Scientist: The target is a DUF6795 domain-containing protein from Shewanella.

Target sequence: MRKLLSLFSKRTKVEIFPATAGRLCLHNQPVKGLQIRRGFYHVSVAKEGVWEQTTTDINGRFYFSEHCIQSVLPAHQLDNAITHQIIEVADNRFIEYHDRYLWSAKSIGRSHISHFQQRLGMLDGDLNQQQQRHNIIGDDGQILVVDSLCHWPMFTIQEANQQRANAVVQV

Starting minibinder: SEKMDEFQEFLAEMDHSDSFFVMKFIMKHQASGSDLSLEELKARLREAFRKRSGDSEESEAILAKLEEALELFEAFQEEARQ

Computed backbone of the complex, before any changes:
């Protein structure tokens, strides 16, 4: 009885993506009709539903809704599970940009959403720009690494201050 | 599960760009629905990586790690089917 009830009640919601939005240009001109895909990997995942596609509007803007999965894994395994997140151009007219990520992130556990949410809501970039590596300070000083061609000038000073504050001080 | 832990530990220790390359490859393969053998998957992984990065000694060392990650993924998937 208890094991059966426990089986039916032991699913955990795991947030993979917050609502995601951005604006894409090429040489400072909005790219209309550009196909964008968003994907993830998590060990709880079935093969279906890991990719989602959208298209930019006349202003180069795109949107994806929030995405969560349900997991049967216990909490301690979820706290060590890796989530891979990918957002990229998926348009045959722009093959040369397919390996330049709008978002490429690897995170451990379940706390990444709060640290990624603002950036994922503002994926603003130009396809002609090279991707750069961004270090985001996570819980307990963990460094969350993001590769992206997008830029977030409002966070650059904050990242530098947090990295400076997190530097190891010998006592 | 032991195979899940081995796969995730290997991914965590890989360079960020390399782990994303192999995970993106895995995700694309899963989406295609094709039923390829591990040897066929490795051959396609090799072709895709060399197209991006060439075949220098440094690139071949990275490719060996990508192939190992793919092997661990398939072992994990096979264990999960049990």
């Amino acid at each position: 009885m208890r094991k059966l009830l426990s089986l039916f009640s032991k699913r955990t919601k795991v947030e993979i993506f917050p609502a995601t939005a951005g604006r894409l240009c090429l040489h400072n001109q909005p790219v209309k009709g550009l196909q964008i895909r968003r994907g993830f990997y998590h060990v709880s995942v079935a093969k279906e539903g890991v990719w989602e596609q959208t298209t930019t509007d006349i202003n180069g803007r795109f949107y994806f809704s929030e995405h969560c999965i349900q997991s049967v894994l216990p909490a301690h395994q979820l706290d060590n599970a890796i989530t891979h997140q990918i957002i990229e151009v998926a348009d045959n007219r722009f093959i040369e940009y397919h390996d330049r990520y709008l978002w490429s992130a690897k995170s451990i556990g379940r706390s990444h959403i709060s640290h990624f949410q603002q950036r994922l809501g503002m994926l603003d970039g130009d396809l002609n720009q090279q991707q750069q590596r961004h270090n985001i300070i996570g819980d307990d000083g963990q460094i969350l690494v993001v590769d992206s061609l997008c830029h977030w000038p409002m966070f650059t000073i904050q990242e530098a201050n947090q990295q400076r504050a997190n530097a190891v001080v010998q006592v | 599960s032991e195979k899940m832990d081995e796969f995730q530990e290997f991914l965590a220790e890989m360079d960020h760009s390399d782990s994303f390359f192999v995970m993106k490859f895995i995700m694309k393969h899963q989406a295609s629905g094709s039923d390829l053998s591990l040897e066929e998957l490795k051959a396609r992984l090799r072709e895709a990586f060399r197209k991006r990065s060439g075949d220098s000694e440094e690139s071949e060392a990275i490719l060996a790690k990508l192939e190992e990650a793919l092997e661990l993924f398939e072992a994990f998937q096979e264990e999960a089917r049990q």

All structures and outcomes here are computed predictions, not measurements.

What does F20Y do? The binder's F20, in helix 2, rests against target H84, I86, S104, A105 and K106.

Colleague: It ranks far worse than the start, and no reliable complex is predicted. The added hydroxyl may be hard to fit or bury against these target strands.

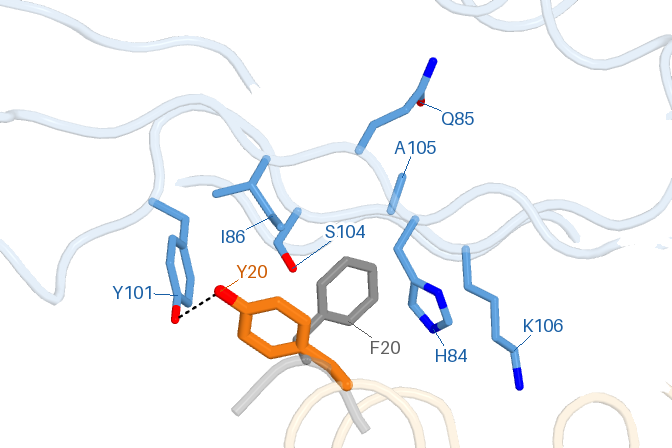
F20Y near target H84, I86 and S104, with the old side chain gray, the new one orange and target residues blue. Throughout, dashed lines are the polar contacts of just the one model drawn; some don't hold up in repeat predictions, and the text doesn't count them.

Scientist: What about A12F in helix 1? The alanine only grazes target I82 and K106.

Colleague: Computed binding goes up, making this the running best. The new ring reaches target I108, probably adding hydrophobic contact.

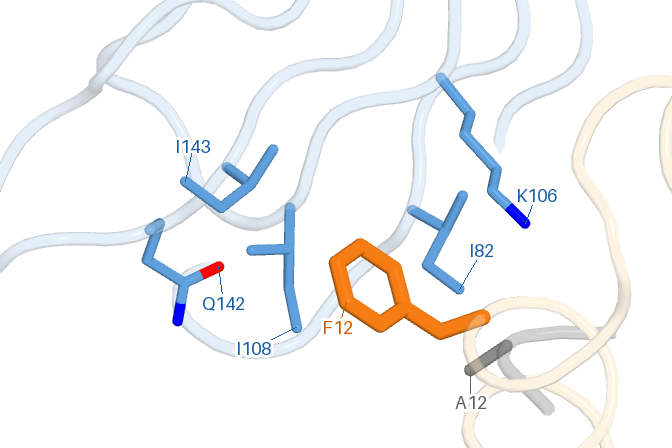
A12F beside target I82, K106 and I108.

Scientist: On that background, Q8N+K24A+K28E? Binder Q8 touches target V43 and A81 and hydrogen-bonds to the I82 backbone. Binder K24 meets target I86 and forms a salt bridge with E88, and both lysines lie near the target's positive R37.

Colleague: The design scores far below the running best, with no dependable placement. Losing the salt bridge or shortening the glutamine could outweigh any relief of charge repulsion.

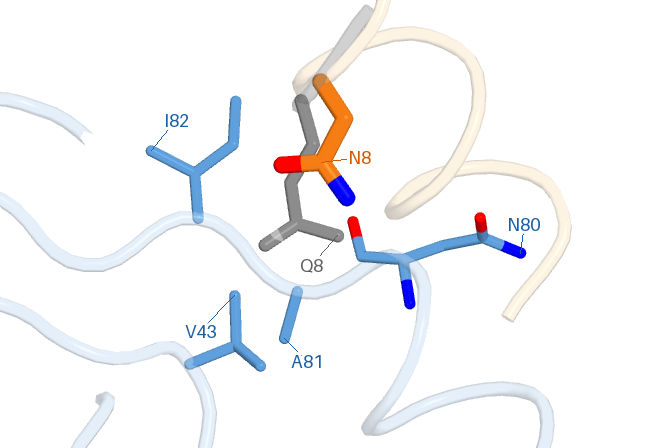
Q8N overlaid on the earlier pose, near target V43, A81 and I82.

Scientist: And F20H+M27A? The phenylalanine contacts target H84, I86 and S104, while the methionine lies across G39, F40, Y41, W51 and I86.

Colleague: Computed binding drops sharply, and the pose is uncertain. Both mutations reduce hydrophobic surface facing the target strands, so either could be responsible.

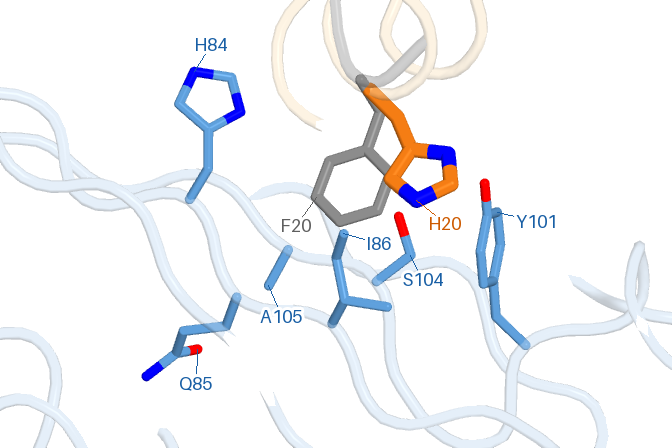
F20H on the earlier pose, with target H84, I86 and S104.

Scientist: Binder L11 hydrogen-bonds through its backbone to target K106. How does L11D fare?

Colleague: Far worse in the ranking, with no convincing complex. A backbone bond needs no particular side chain, so the likelier cost is putting a charge near target I82 and H84.

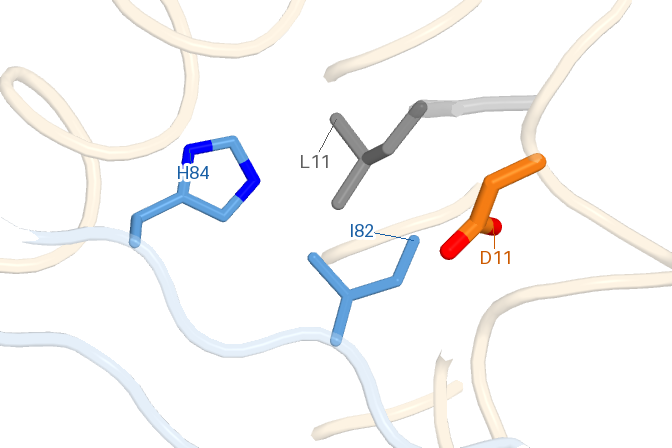
L11D on the earlier pose, beside target I82 and H84.

Scientist: What of L11F+F12L+M14N? The backbones of binder L11 and loop residue M14 bond to target K106, and binder F12 touches target I108.

Colleague: Together they are predicted to impair binding severely. The binder has no clear placement, and the contacts don't reveal which mutation matters.

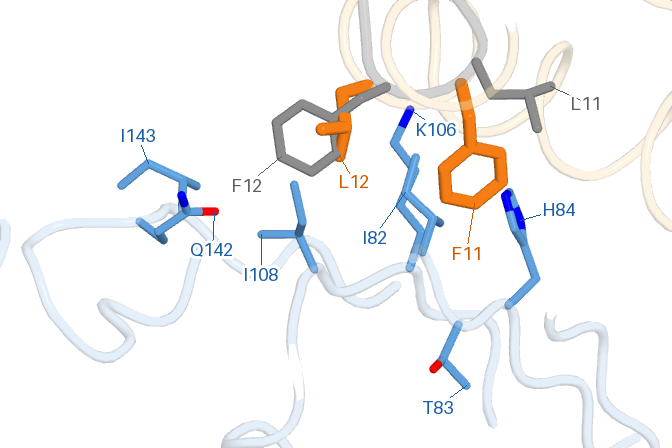
L11F+F12L on the earlier pose, near target I82, K106 and I108.

Scientist: Consider H16M+F20G+Q30F, all in helix 2. The histidine hydrogen-bonds to target S104 and touches A105, R133, V145 and D147. The phenylalanine covers target H84, I86 and S104, and the glutamine skims Y41 and K47.

Colleague: That ranks far worse, without a trustworthy pose. Glycine removes packing and can loosen a helix, while methionine cannot replace histidine's hydrogen bonds; both may contribute.

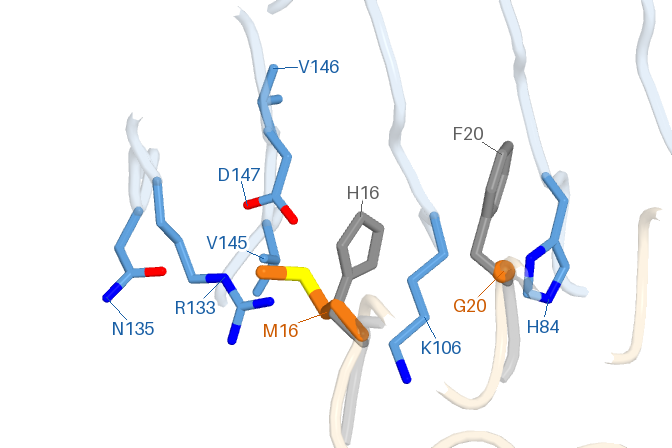
H16M+F20G on the earlier pose, with target H84, R133 and V145.

Scientist: How about L11N+F20Y, changing the leucine whose backbone bonds to target K106 and the ring on target H84, I86 and S104?

Colleague: It scores far below the running best, and no firm arrangement emerges. F20Y was already damaging alone, so this says little about asparagine.

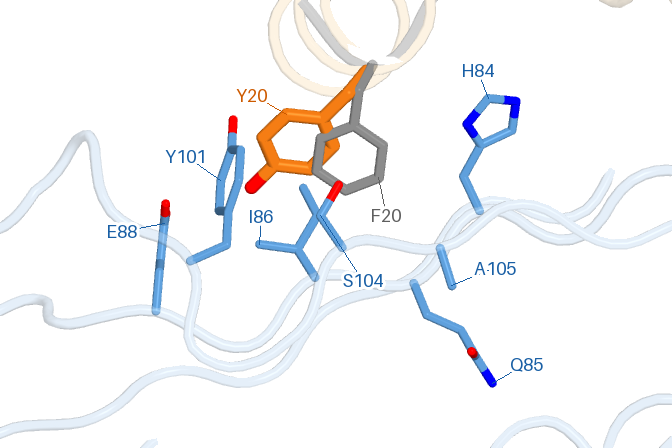
F20Y on the earlier pose, among target H84, I86 and Y101.

Scientist: And F12A+F20I? The first ring touches target I108, the second H84, I86 and S104.

Colleague: Computed binding rises greatly, giving a new running best. Binder I20 nestles against target I86, Y101, S104 and A105, and the binder's A12 backbone bonds to target K106. Binder L11 and K24 gain contact with target H84 and Y101 respectively, though binder S19 loses its bond to target K106.

Because position 12 has reverted, only F20I is carried forward, and it accounts for the gain over the start. A compact, branched hydrophobe probably fits here better than a ring.

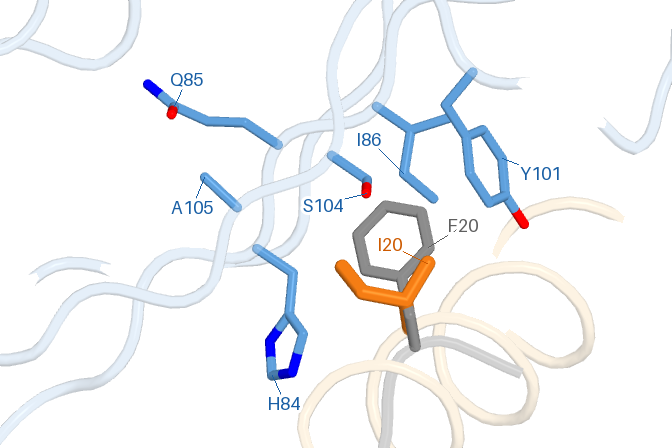
F20I against target I86, Y101, S104 and A105.

Scientist: Binder L11 now leans on target H84 while keeping its backbone bond to K106. What happens with L11E?

Colleague: The design ranks far worse. Glutamate keeps those contacts and adds a hydrogen bond to target H84, and binder D15 gains a salt bridge to target R133. But binder M4, F7 and Q8 lose their packing against target L73, Y41 and V43. Accommodating the charge may disturb how helix 1 sits.

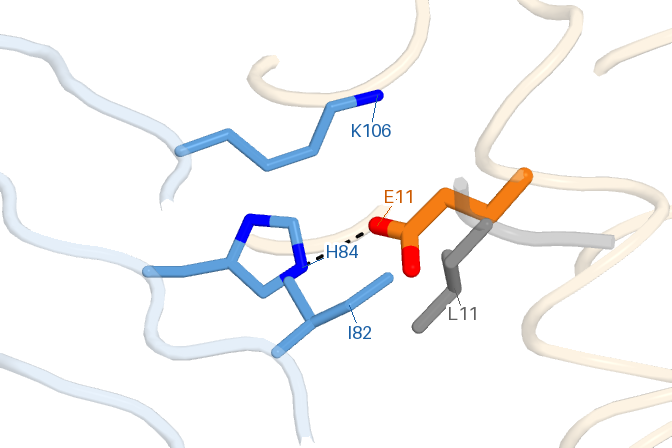
L11E beside target I82, H84 and K106.

Scientist: What about L11G+M23W+M27L? The leucine meets target H84 and K106, binder M23 touches target Y41 and H84, and binder M27 covers the target's G39 patch, including W51.

Colleague: Predicted binding falls steeply, leaving the pose unresolved. Glycine could weaken helix 1 and tryptophan could crowd the interface, but their effects aren't separated.

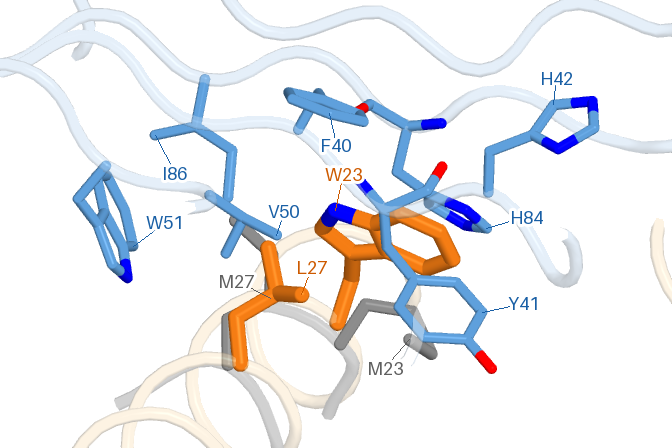
M23W+M27L on the earlier pose, near target Y41, W51 and H84.

Scientist: And Q8A? The glutamine lies against target V43 and A81 and bonds to the I82 backbone.

Colleague: It scores far below the running best and cannot be placed reliably. Alanine lacks both the reach and the polar group, which may explain the loss.

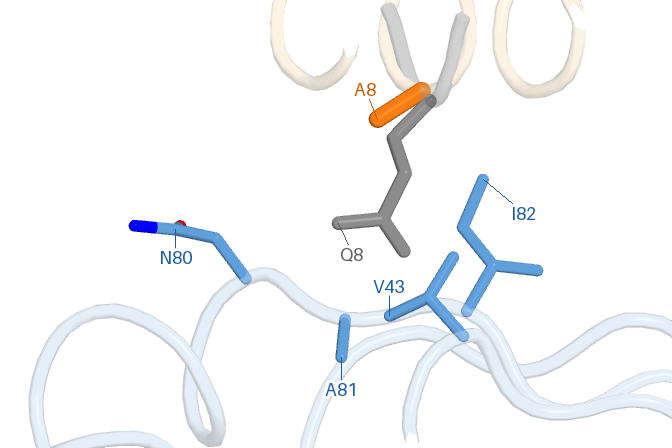
Q8A on the earlier pose, with target V43, A81 and I82.

Scientist: What does L11N+H16Y do? The leucine contacts target H84 and K106; the histidine bonds to target S104 and touches A105 and V145.

Colleague: The pair is predicted to impair binding greatly. The binder shifts, neither new residue keeps a steady contact, and binder M4, Q8 and A12 lose contacts with target L73, A81 and K106. Either mutation might drive the move.

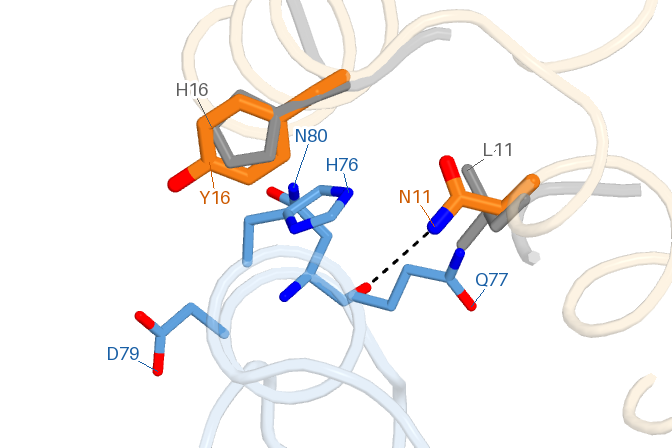
L11N+H16Y with the old binder laid onto the new pose, near target H76, Q77, D79 and N80.

Scientist: How does Q8L compare, replacing the glutamine at target V43, A81 and I82?

Colleague: It ranks far worse than the running best, with no credible complex. Leucine offers bulk but no side-chain hydrogen bond, suggesting that polarity matters here.

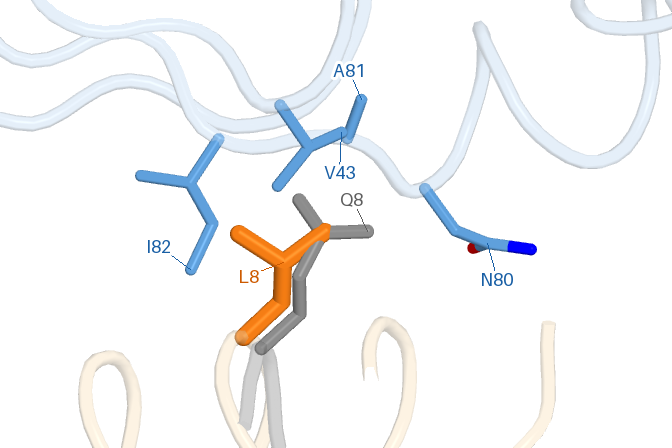
Q8L on the earlier pose, beside target V43, N80 and I82.

Scientist: And L11A+H16Y+M27I? On the target, the leucine meets H84 and K106, the histidine S104, A105 and V145, and the methionine the patch around Y41 and W51.

Colleague: Computed binding goes far down, and the placement is doubtful. Lost leucine packing, a larger ring and a branched replacement for methionine are all possible causes.

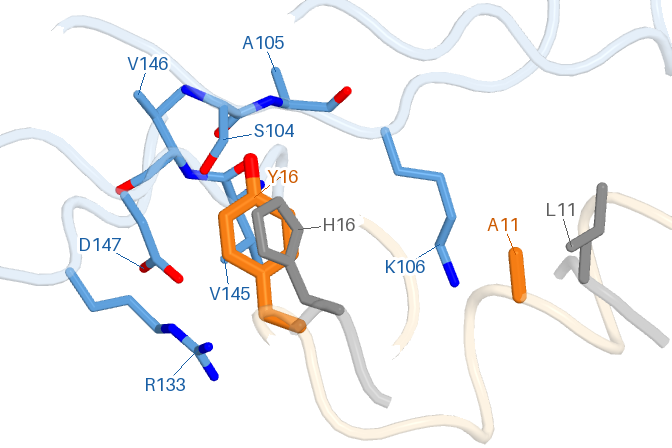
L11A+H16Y on the earlier pose, with target S104, K106 and V145.

Scientist: What about L11N+M23P+F73V? The leucine contacts target H84 and K106, the methionine Y41 and H84, and the phenylalanine, from helix 4, Y41.

Colleague: This scores far below the running best, with no well-defined pose. Proline may disrupt helix 2, though the other mutations also remove hydrophobic surface.

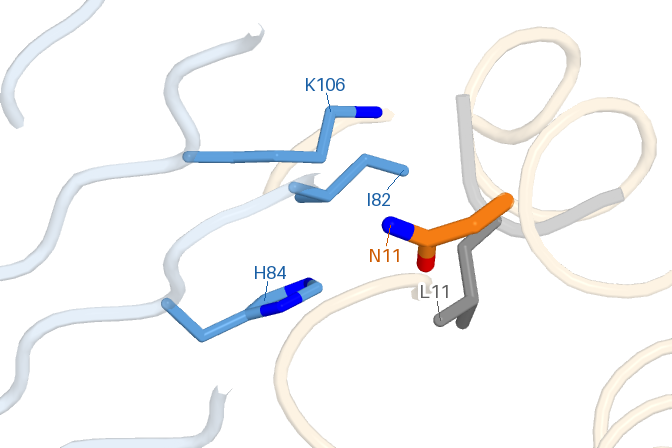
L11N on the earlier pose, near target I82, H84 and K106.

Scientist: And A12D+S19V? The alanine's backbone bonds to target K106, and the serine hydrogen-bonds to target H84.

Colleague: It ranks far worse, and the predicted complex is unreliable. Valine removes the serine's hydroxyl, and aspartate brings charge near the target's hydrophobic I108; either might be costly.

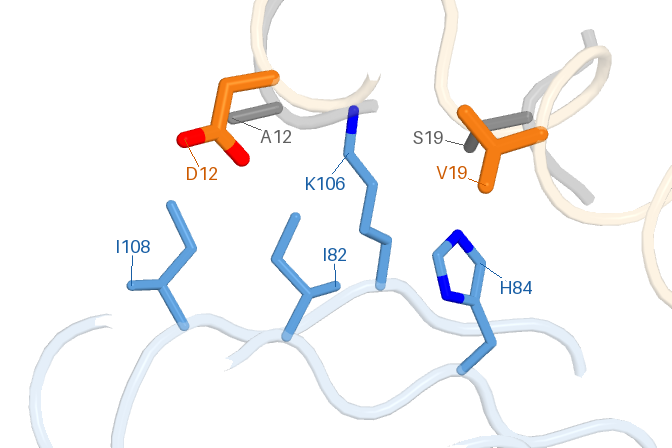
A12D+S19V on the earlier pose, beside target H84, K106 and I108.

Scientist: What of Q8S+H16N+M23A? On the target, the glutamine meets V43, A81 and I82, the histidine S104, A105 and V145, and the methionine Y41 and H84.

Colleague: They are predicted to improve binding, and all are kept. Binder S8 touches target N80, while binder A23 still reaches target Y41 and H84. Binder N16 lies against target K106 and V145, hydrogen-bonding to the lysine and to the valine's backbone.

Elsewhere, the binder gains a backbone bond from its S1 to target Q77, packing from its A12 to target I108, and a salt bridge from its D15 to target R133. Binder S17 loses its bond to that arginine, and binder I20 and K24 lose packing with target S104 and Y101. Smaller side chains may let the helices settle differently, but no single mutation can be credited.

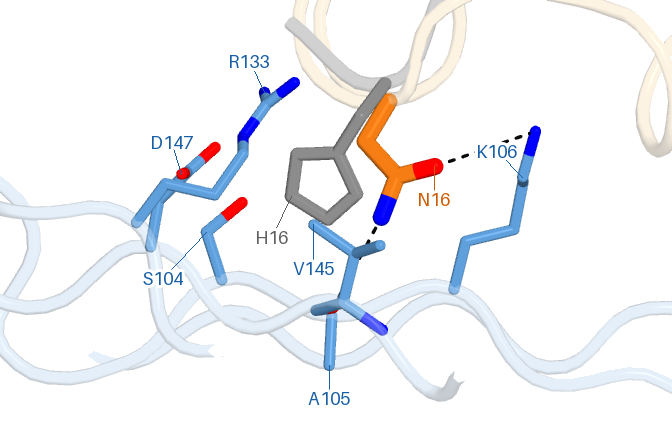
H16N among target S104, K106, R133 and V145.

Scientist: Which design is best overall?

Colleague: The one carrying Q8S+H16N+F20I+M23A. It ranks far better than the start, and its interface is predicted with confidence.

Its sequence: SEKMDEFSEFLAEMDNSDSIFVAKFIMKHQASGSDLSLEELKARLREAFRKRSGDSEESEAILAKLEEALELFEAFQEEARQ

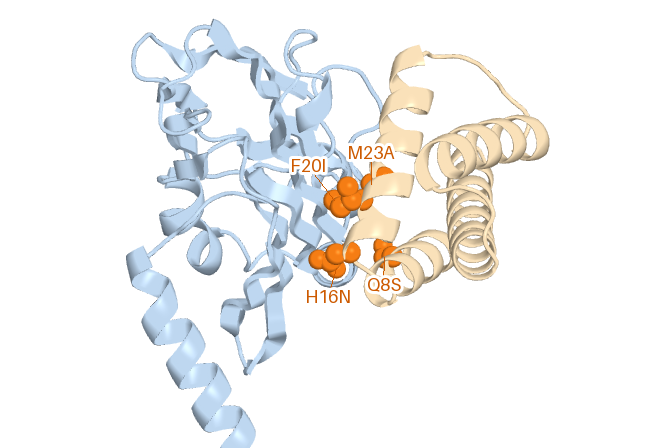
The whole final complex, with the target pale blue, the binder pale orange and the side chains of Q8S+H16N+F20I+M23A as orange spheres.

Scientist: So what does this target want from a binder?

Colleague: The predictions favor a hydrophobic face laid across the target's strands. Binder I20 sits on target H84, I86 and Y101, and isoleucine is the best-supported choice there. Binder L11 covers target I82 and H84, and binder M27 spans the patch around target Y41 and W51, although that methionine was only changed alongside other residues. Binder M4, F7 and F76 gather around target V43, and alanine can suffice at binder position 23.

Around that face, they favor polar partners: binder N16 and the backbone at positions 11, 12 and 14 for target K106, binder S19 for target H84, and binder D15 and K24 for target R133 and E88. Binder position 8 takes glutamine, or serine in the final combination, whereas alanine and leucine rank poorly.

They disfavor acidic residues at binder position 11 and tyrosine at 20. Tyrosine at 16, tryptophan at 23, and glycine or proline within the contacting helices also look unfavorable, though that evidence comes only from combined mutations.